Designing a minibinder against an amidophosphoribosyltransferase-like protein

The target is an amidophosphoribosyltransferase-like protein from Candidatus Moranbacteria, possibly a single domain of it. Its site combines helices and loops, with both nonpolar and charged side chains.

Target sequence: MIGKIKKIILDTLFPVICLGCRKNDCWLCEECFRGIPLRREQICPACENKTTVSGFLCISCQTGRKFLLDALISSVSYENQNVKKMVHYFKYRFVFSLSEPLARLQTKALLSHHIPLPRAIIPVPLHPRRLRWRGFNQALLLAEYISQNLAPPLKIPVLDILERRKYNKPQMELGNYQDRLENVRNLFKMRSGAVFDNIKGKTVYLIDDIATTGATLEECAKTLKESGVKKVIAVVIARQTLKK

Starting binder, 93 residues: QNTFKVTAEITDKDDNKPKTYEKEGEVSDDTEDIATFGRSVLQGILKELDPYLKKPNVSFNAKVKAKDPSPEAKKIAKEIAKSLIAAIEIYII

Predicted structure:
């Protein structure tokens, strides 16, 4: 009885309505979901200037620099208002059920691109402080949906094997340029006791919600490739463009 | 390893002419190989038939046949069909 009364009060004060059309009893109805176009054009994650097939590195970035993230797929445009609203509610209003429509957009994008299936799906870790405040990792929820839905009957394992280092010193406290480069380069590590022998020499997908640049994803890719992974393909809901 | 033929049909209720797609491939009983072939068929369907998939009130049907029928081949054919149908359902919704 007390649980039912608490639910009625919460449902009255915080109604579940479609973020697109305001219909009752859903966060995004099928019509509003169907209206979100997939992003067809992808850009090189390294130079961010050239359109490429399925977001792989362009030829010059493959040969001219060490960029370890092999591809970045952006599923939809961040400029879509329903995407913006869903992401905001998912990340900052703690609407966990939005992981399903958001991860479905990522799954639809993956299905529309000619890329190999992964041996595993790896979520980008949330900073430990943020995890304590939010109580969940958004990327893990997205990865779990993609794991179950990308290639049934195959259930692609989710490996939560990356860990963000707890603190990096502010760059002003680092004494020289090489220390600053190493500090940025070492943002992530493998979790202690992580089992990852199955992914050595294989392709993995790296899952996150929003990317502004490829920098966080590149650092994750560096850690994974140092552990023997062959290819790292990142998939995000959208890229939030700040400025050229 | 056996050869499997997929025939996919998209029927629009407002237009009774079905649009079809066919693909053959060798597929083992390995789950990863089955999913990879299903994905390959899906890519062909999306390339040729995407506009028809976006229409309202369309139906999708897929038939999978093995060149060398057997109980094992029928099991693999069923898994290929399930993989393809699941992906189509996610994609069109």
């Amino acid at each position: 009885m007390i649980g039912k009364i608490k639910k009625i009060i919460l449902d009255t004060l915080f109604p579940v309505i479609c973020l697109g059309c305001r219909k009752n009893d859903c966060w995004l109805c099928e019509e509003c979901f169907r209206g979100i176009p997939l992003r067809r054009e992808q850009i090189c994650p390294a130079c961010e200037n050239k359109t490429t097939v399925s977001g792989f590195l362009c030829i010059s970035c493959q040969t001219g620099r060490k960029f370890l993230l092999d591809a970045l797929i952006s599923s939809v445009s961040y400029e879509n208002q329903n995407v913006k609203k869903m992401v905001h509610y998912f990340k900052y209003r703690f609407v966990f059920s939005l992981s399903e429509p958001l991860a479905r957009l990522q799954t639809k994008a993956l299905l529309s691109h000619h890329i190999p299936l992964p041996r595993a799906i790896i979520p980008v870790p949330l900073h430990p402080r943020r995890l304590r405040w939010r109580g969940f990792n958004q990327a893990l929820l997205l990865a779990e949906y993609i794991s179950q839905n990308l290639a049934p009957p195959l259930k692609i394992p989710v490996l939560d094997i990356l860990e963000r280092r707890k603190y990096n010193k502010p760059q002003m406290e680092l004494g020289n340029y090489q220390d600053r480069l190493e500090n940025v380069r070492n943002l992530f590590k493998m979790r202690s006791g992580a089992v990852f022998d199955n992914i050595k020499g294989k392709t993995v997908y790296l899952i996150d919600d929003i990317a502004t640049t490829g920098a966080t994803l590149e650092e994750c890719a560096k850690t994974l490739k140092e552990s023997g992974v062959k290819k790292v393909i990142a998939v995000v809901i959208a890229r939030q463009t700040l400025k050229k | 390893q056996n050869t499997f033929k997929v025939t996919a049909e998209i029927t629009d209720k407002d237009d009774n002419k079905p649009k079809t797609y066919e693909k053959e491939g060798e597929v083992s009983d390995d789950t990863e190989d089955i999913a990879t072939f299903g994905r390959s068929v899906l890519q062909g369907i999306l390339k040729e038939l995407d506009p028809y998939l976006k229409k309202p009130n369309v139906s999708f049907n897929a038939k999978v046949k093995a060149k060398d029928p057997s109980p094992e081949a029928k099991k693999i054919a069923k898994e290929i069909a399930k993989s393809l149908i699941a992906a189509i359902e996610i994609y069109i919704i």

Nothing here is measured: every structure and outcome is a prediction. Each mutant is made from the reference, the best design so far, and compared with it. Mutations are always in the binder.

The first mutant changes isoleucine 85 to arginine, at a second-helix position without steady target contact. Which is predicted to bind more tightly, mutant or reference? Neither; they look equivalent. Arginine also makes no lasting contact, and although the binder's Asp50 loses its salt bridge to target Arg40, no cost shows. The reference stays.

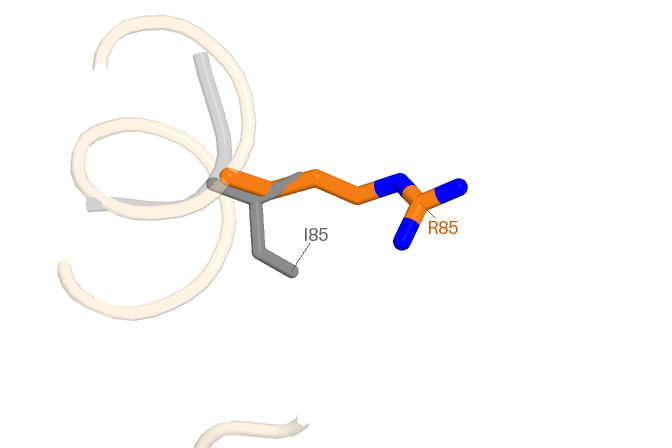
Isoleucine 85 to arginine, with the old side chain gray and the new one orange; target residues, blue in these close-ups, are too distant to appear. In every panel, a dashed line is a polar contact in that particular model; the discussion ignores those that don't recur across predictions.

Next come isoleucine 90 to leucine and isoleucine 93 to asparagine. Ile90, in the second helix, rests on target Thr107, Leu111 and Asn149, while the terminal Ile93 only brushes the target. Would predicted binding be better or worse? Better, and this becomes the reference. Leu90 lies against target Thr107 and Lys108, Asn93 makes a backbone hydrogen bond to target Arg104, and binder Tyr91 gains packing. A polar end may suit these charged surroundings, though either mutation could be responsible.

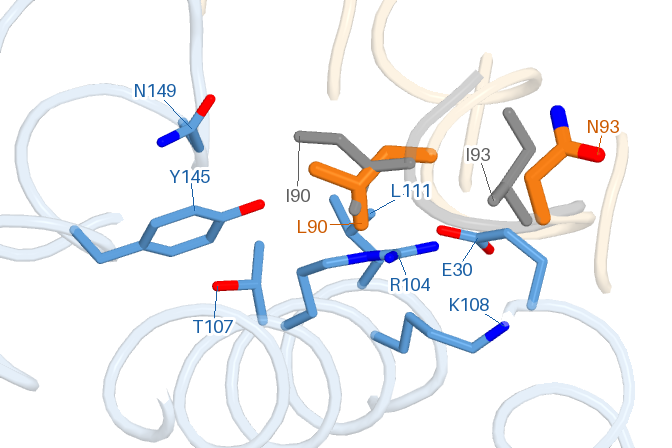
Isoleucine 90 to leucine and isoleucine 93 to asparagine, near target Arg104, Thr107 and Lys108.

Consider glutamate 32 to serine, where the first helix grazes target Leu154. Does the mutant retain, exceed or fall short of the reference's predicted binding? It retains it. Serine grazes the same leucine, suggesting the negative charge is dispensable. The reference is unchanged.

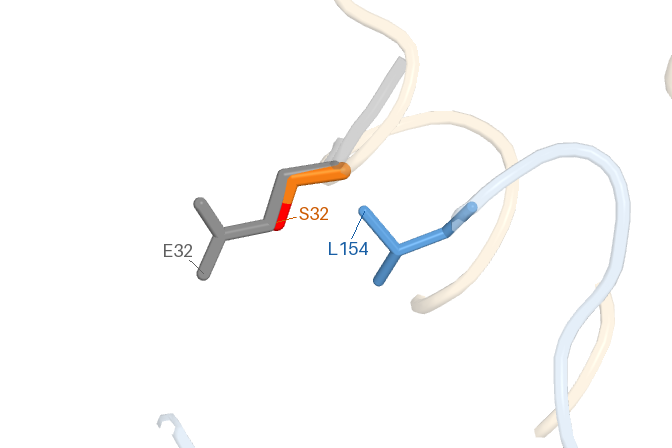
Glutamate 32 to serine, beside target Leu154.

Now take threonine 31 to leucine and glutamate 79 to glutamine. Thr31, in the first helix, sits on target Pro153 and Leu154; Glu79, in the second, skims Pro153. Is the modelled grip weakened or strengthened? Strengthened, and both mutations carry forward. Yet Leu31 touches those residues only lightly and Gln79 has no steady partner, so the contacts leave the gain unexplained.

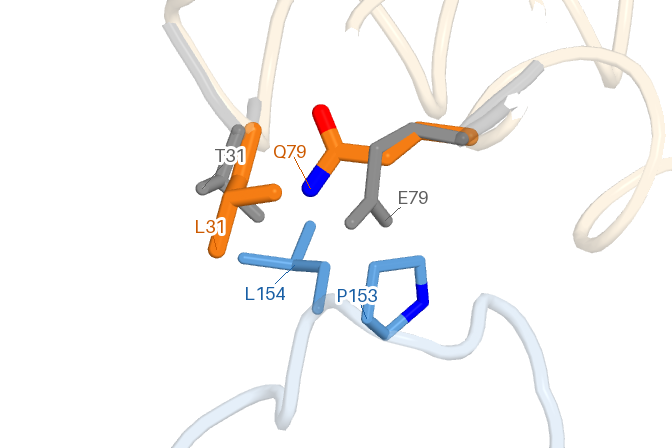
Threonine 31 to leucine and glutamate 79 to glutamine, with target Pro153 and Leu154.

Another mutant combines arginine 39 to histidine, glutamine 43 to asparagine, leucine 90 to phenylalanine and asparagine 93 to proline. From the first helix, Arg39 and Gln43 hydrogen-bond to the target backbone around Leu111 and His113. Leu90 packs against the target's Thr107, Lys108 and Leu111, and Asn93 bonds to its Arg104. Is this likely to harm predicted binding? Yes, severely, and the mutant is dropped. It cannot be placed reliably on the target. Shorter side chains at 39 and 43 may miss their partners, but no single cause can be isolated.

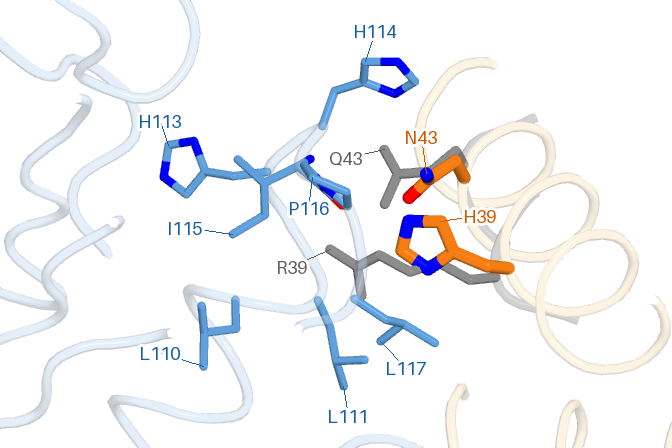
Arginine 39 to histidine and glutamine 43 to asparagine, overlaid on the reference pose near target Leu111, His113 and His114.

The next set is glutamate 22 to threonine, arginine 39 to isoleucine, alanine 87 to leucine and glutamate 89 to glycine. Arg39 has its bonds to the target backbone, and Ala87, in the second helix, just reaches target Leu111. Glu22, in a strand, and Glu89 lack steady contacts. Does this weaken the computed interaction? No, it tightens, giving a new reference. Ile39 packs on the target's Leu111, Leu117 and Ala151, and Leu87 on its Leu111 and Pro152. Gly89 makes a backbone hydrogen bond to target Arg104, while Thr22 stays uninvolved. Covering this nonpolar patch plausibly outweighs the lost arginine bonds, although the credit belongs to the set.

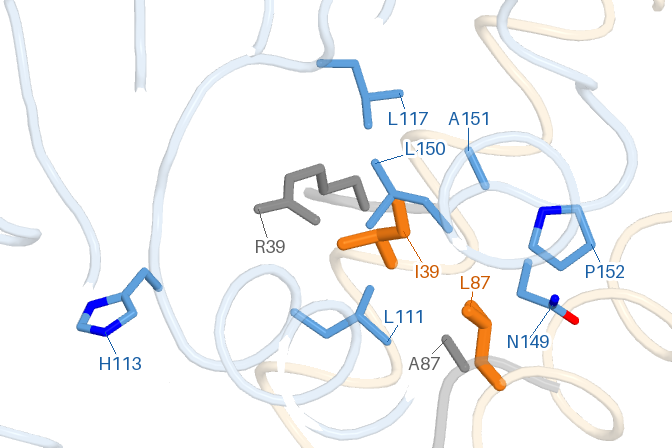
Arginine 39 to isoleucine and alanine 87 to leucine, among target Leu111, Leu117, Ala151 and Pro152.

Try alanine 86 to arginine, where the second helix meets target Pro152. Which is expected to bind more tightly? Neither, so alanine stays. Arginine keeps the proline contact and adds a hydrogen bond to the backbone of target Gln148, perhaps gaining little because water could satisfy the same groups.

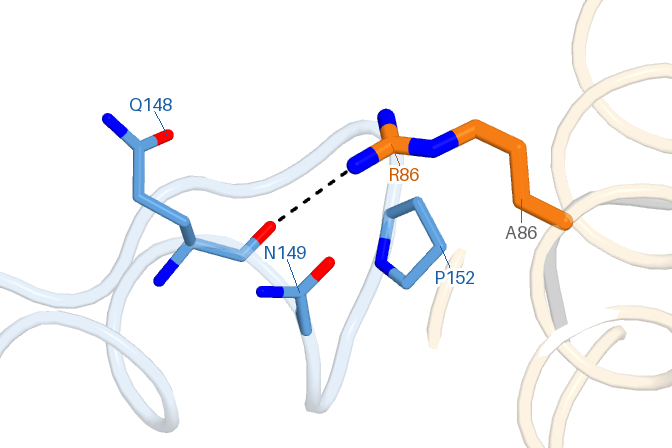
Alanine 86 to arginine, near target Gln148 and Pro152.

Leucine 31 to phenylalanine comes paired with alanine 35 to glutamine. These first-helix residues rest on target Pro153 and Ala151, respectively. Would predicted binding improve or worsen? It worsens greatly, with no dependable binding arrangement, and the pair is discarded. Either larger side chain might crowd the target loop.

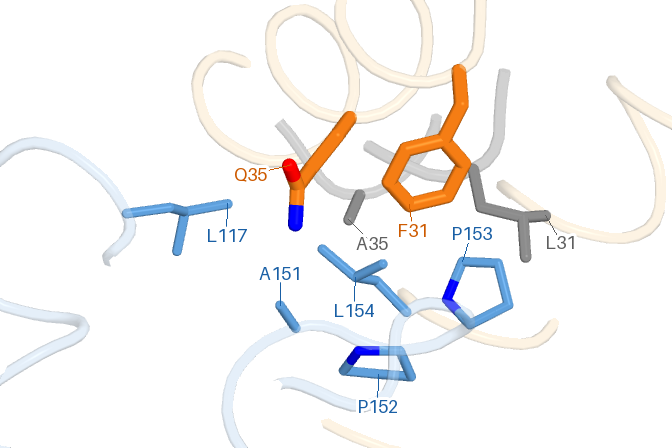
Leucine 31 to phenylalanine and alanine 35 to glutamine, overlaid on the reference pose beside target Ala151 and Pro153.

Then come alanine 35 to isoleucine and asparagine 93 to tryptophan, replacing the residues that meet target Ala151 and Arg104. Is predicted binding retained, exceeded or reduced? It falls far short, and the reference stands. Again the placement is uncertain. Both mutants that enlarge Ala35 fare badly, suggesting limited room, though each carries another mutation.

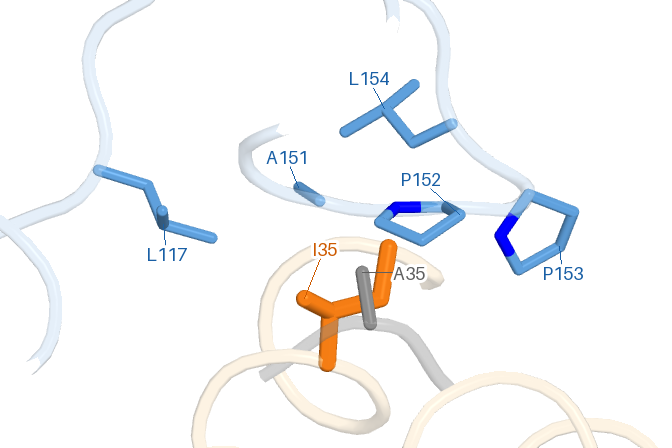
Alanine 35 to isoleucine, near target Leu117, Ala151 and Pro153.

Take glutamine 43 to aspartate with isoleucine 92 to valine. Gln43 hydrogen-bonds to the target's His114 and the backbone of its Leu111 and His113; Ile92, in the tail, brushes target Arg34 and Arg104. Does the modelled grip weaken or strengthen? It weakens sharply, leaving no trustworthy pose, and neither mutation is kept. Aspartate is shorter and cannot donate hydrogen bonds to backbone carbonyls, making it the likelier culprit.

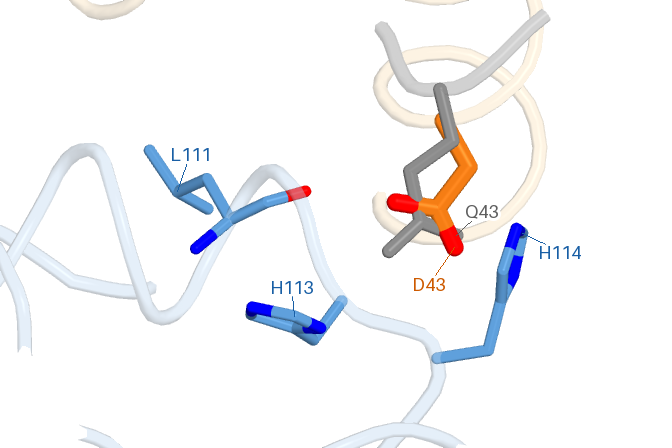
Glutamine 43 to aspartate, overlaid on the reference pose with target Leu111, His113 and His114.

Now combine leucine 31 to threonine, leucine 87 to alanine, leucine 90 to isoleucine and asparagine 93 to isoleucine, all restoring starting residues. Leu31 touches target Pro153, Leu87 covers target Leu111 and Pro152, and Leu90 and Asn93 make backbone bonds to target Arg104. Is harm to predicted binding likely? Yes, a great deal, so the reference holds. The Pro153 contact and Arg104 bonds survive, and Ile90 packs broadly, but Ala87 hardly reaches Leu111. That lost nonpolar cover may explain part of the drop.

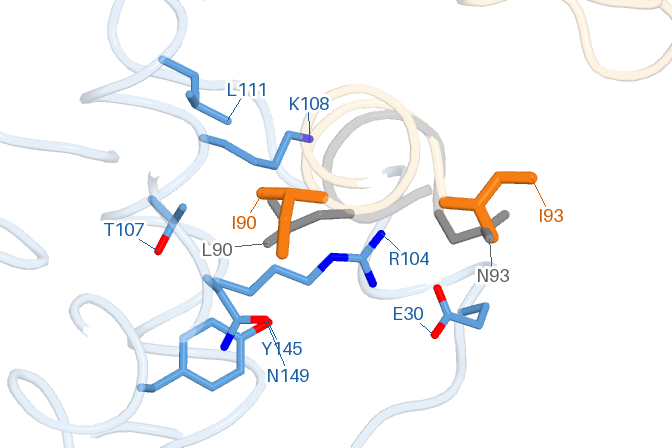
Leucine 90 to isoleucine and asparagine 93 to isoleucine, near target Arg104, Thr107 and Lys108.

Tyrosine 91 to phenylalanine removes a hydroxyl from a second-helix residue that packs on target Lys108 and Leu111 and makes a backbone hydrogen bond to Lys108. Does the computed interaction weaken? No, it tightens, and this becomes the reference. Phe91 keeps the packing, though the hydrogen bond goes and binder Leu90 loses some contacts. A wholly nonpolar ring may suit Leu111 better, but the contacts alone do not account for the gain.

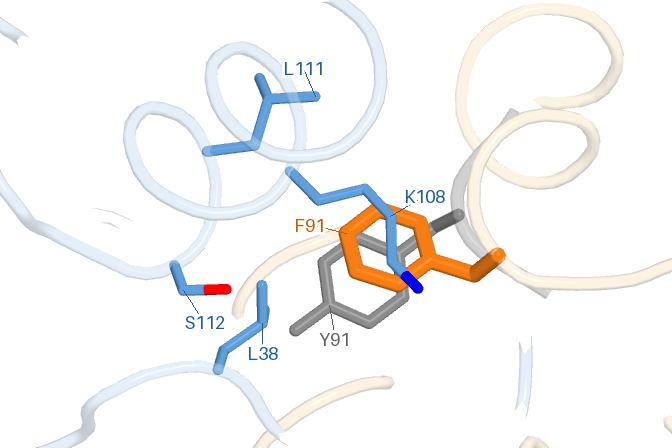
Tyrosine 91 to phenylalanine, beside target Lys108, Leu111 and Ser112.

Glutamate 48 to lysine reverses a first-helix charge that has no steady target partner. Which version is predicted to bind more tightly? They look alike, probably because lysine stays clear of the target too. Glutamate remains.

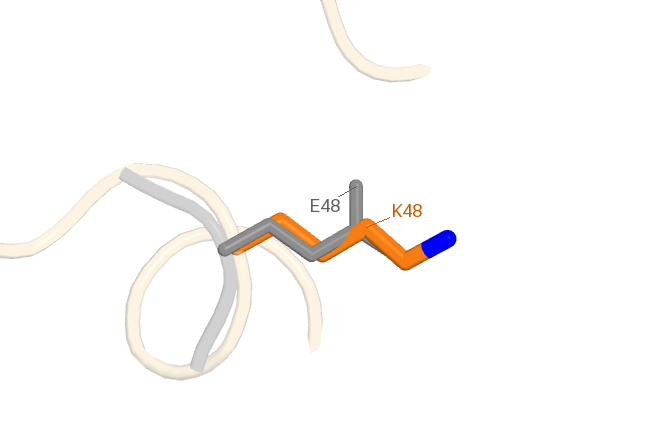
Glutamate 48 to lysine, with no target residue near enough to draw.

Consider isoleucine 39 to methionine, leucine 46 to isoleucine, lysine 54 to glycine and leucine 90 to valine. Ile39 covers the nonpolar patch, Leu46 skims target Leu111 and Ser112, Lys54 sits near the like-charged target Arg40, and Leu90 bonds to target Arg104. Would predicted binding be better or worse? Much worse, and the set is rejected. Met39 keeps the same partners, Ile46 and Val90 gain packing, and Gly54 removes the repulsion. However, binder Gln43 loses its bond to the backbone of target Leu111. That may matter, as may helix destabilization by glycine and the beta-branched replacements.

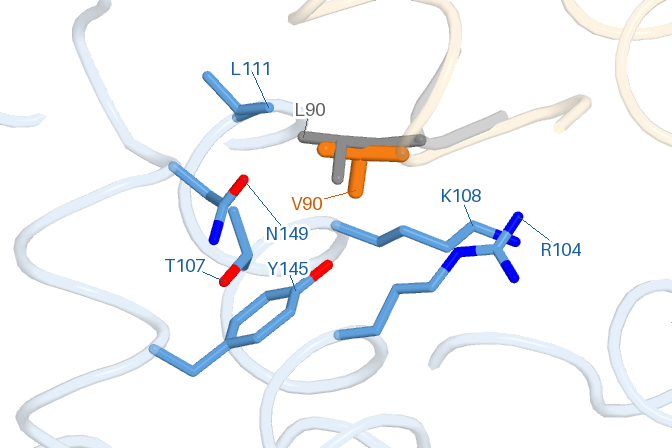
Leucine 90 to valine, near target Arg104, Thr107 and Lys108.

Glutamate 32 to lysine alters a residue now resting on target Leu154. Does it retain, exceed or fall short of the reference's predicted binding? It retains it, and the reference stays. Lysine rests on the same leucine; as with serine, charge here seems unimportant.

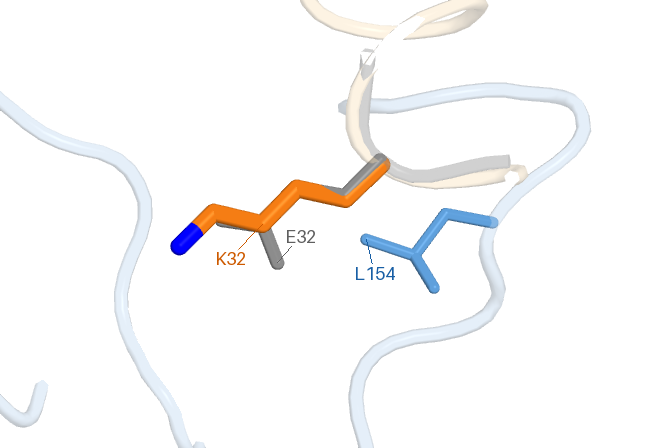
Glutamate 32 to lysine, beside target Leu154.

Take leucine 42 to glutamine with phenylalanine 91 to aspartate. Both original residues pack on target Leu111, from different helices. Is the modelled grip weakened or strengthened? Greatly weakened, and the pair is dropped. Gln42 still touches Leu111, but Asp91 loses steady contact. The binder shifts, breaking its Ser83 bond to target Pro152 and its Asp50 salt bridge. Polar groups probably make poor cover for this leucine.

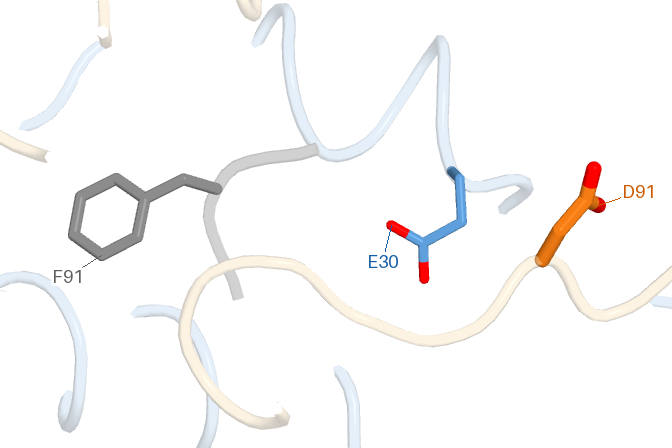
Phenylalanine 91 to aspartate, with the earlier binder overlaid on the new pose, near target Glu30.

The best design overall is the reference established by tyrosine 91 to phenylalanine. It is predicted to bind far better than the start, with a confidently modelled interface.

Final binder: QNTFKVTAEITDKDDNKPKTYTKEGEVSDDLEDIATFGISVLQGILKELDPYLKKPNVSFNAKVKAKDPSPEAKKIAKQIAKSLIALIGLFIN

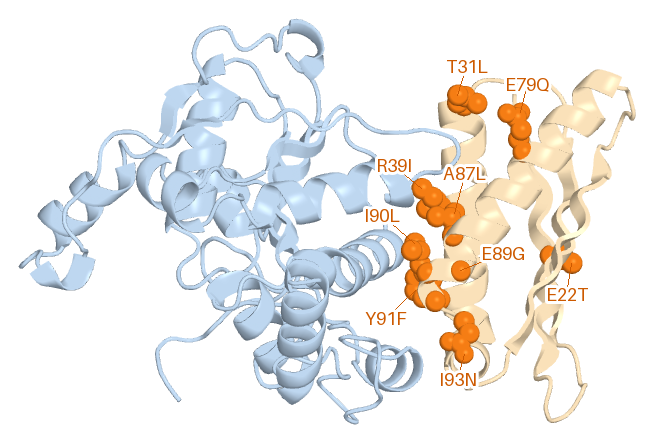
The final complex, with the target pale blue, the binder pale orange and side chains that differ from the start as orange spheres.

The predictions favor nonpolar cover of target Leu111 and the neighboring Leu117, Ala151, Pro152 and Pro153. Binder Ile39, Leu42, Leu87 and Phe91 surround Leu111, while Leu31, Ile34, a small Ala35 and Ala86 meet the loop. Polar anchors complete the fit: Gln43 and Ser83 bond to the target backbone, and Leu90 makes a backbone bond to target Arg104. The best design ends in a polar Asn93, beside target Glu30. Binder positions 32, 48, 85 and 86 tolerate the charge changes tried, without benefit.

The predictions argue against enlarging binder position 35, shortening 43 or 87, and making 42 or 91 polar. Those warnings come from combined mutations, so each is an inference; only phenylalanine at 91 shows a predicted gain on its own.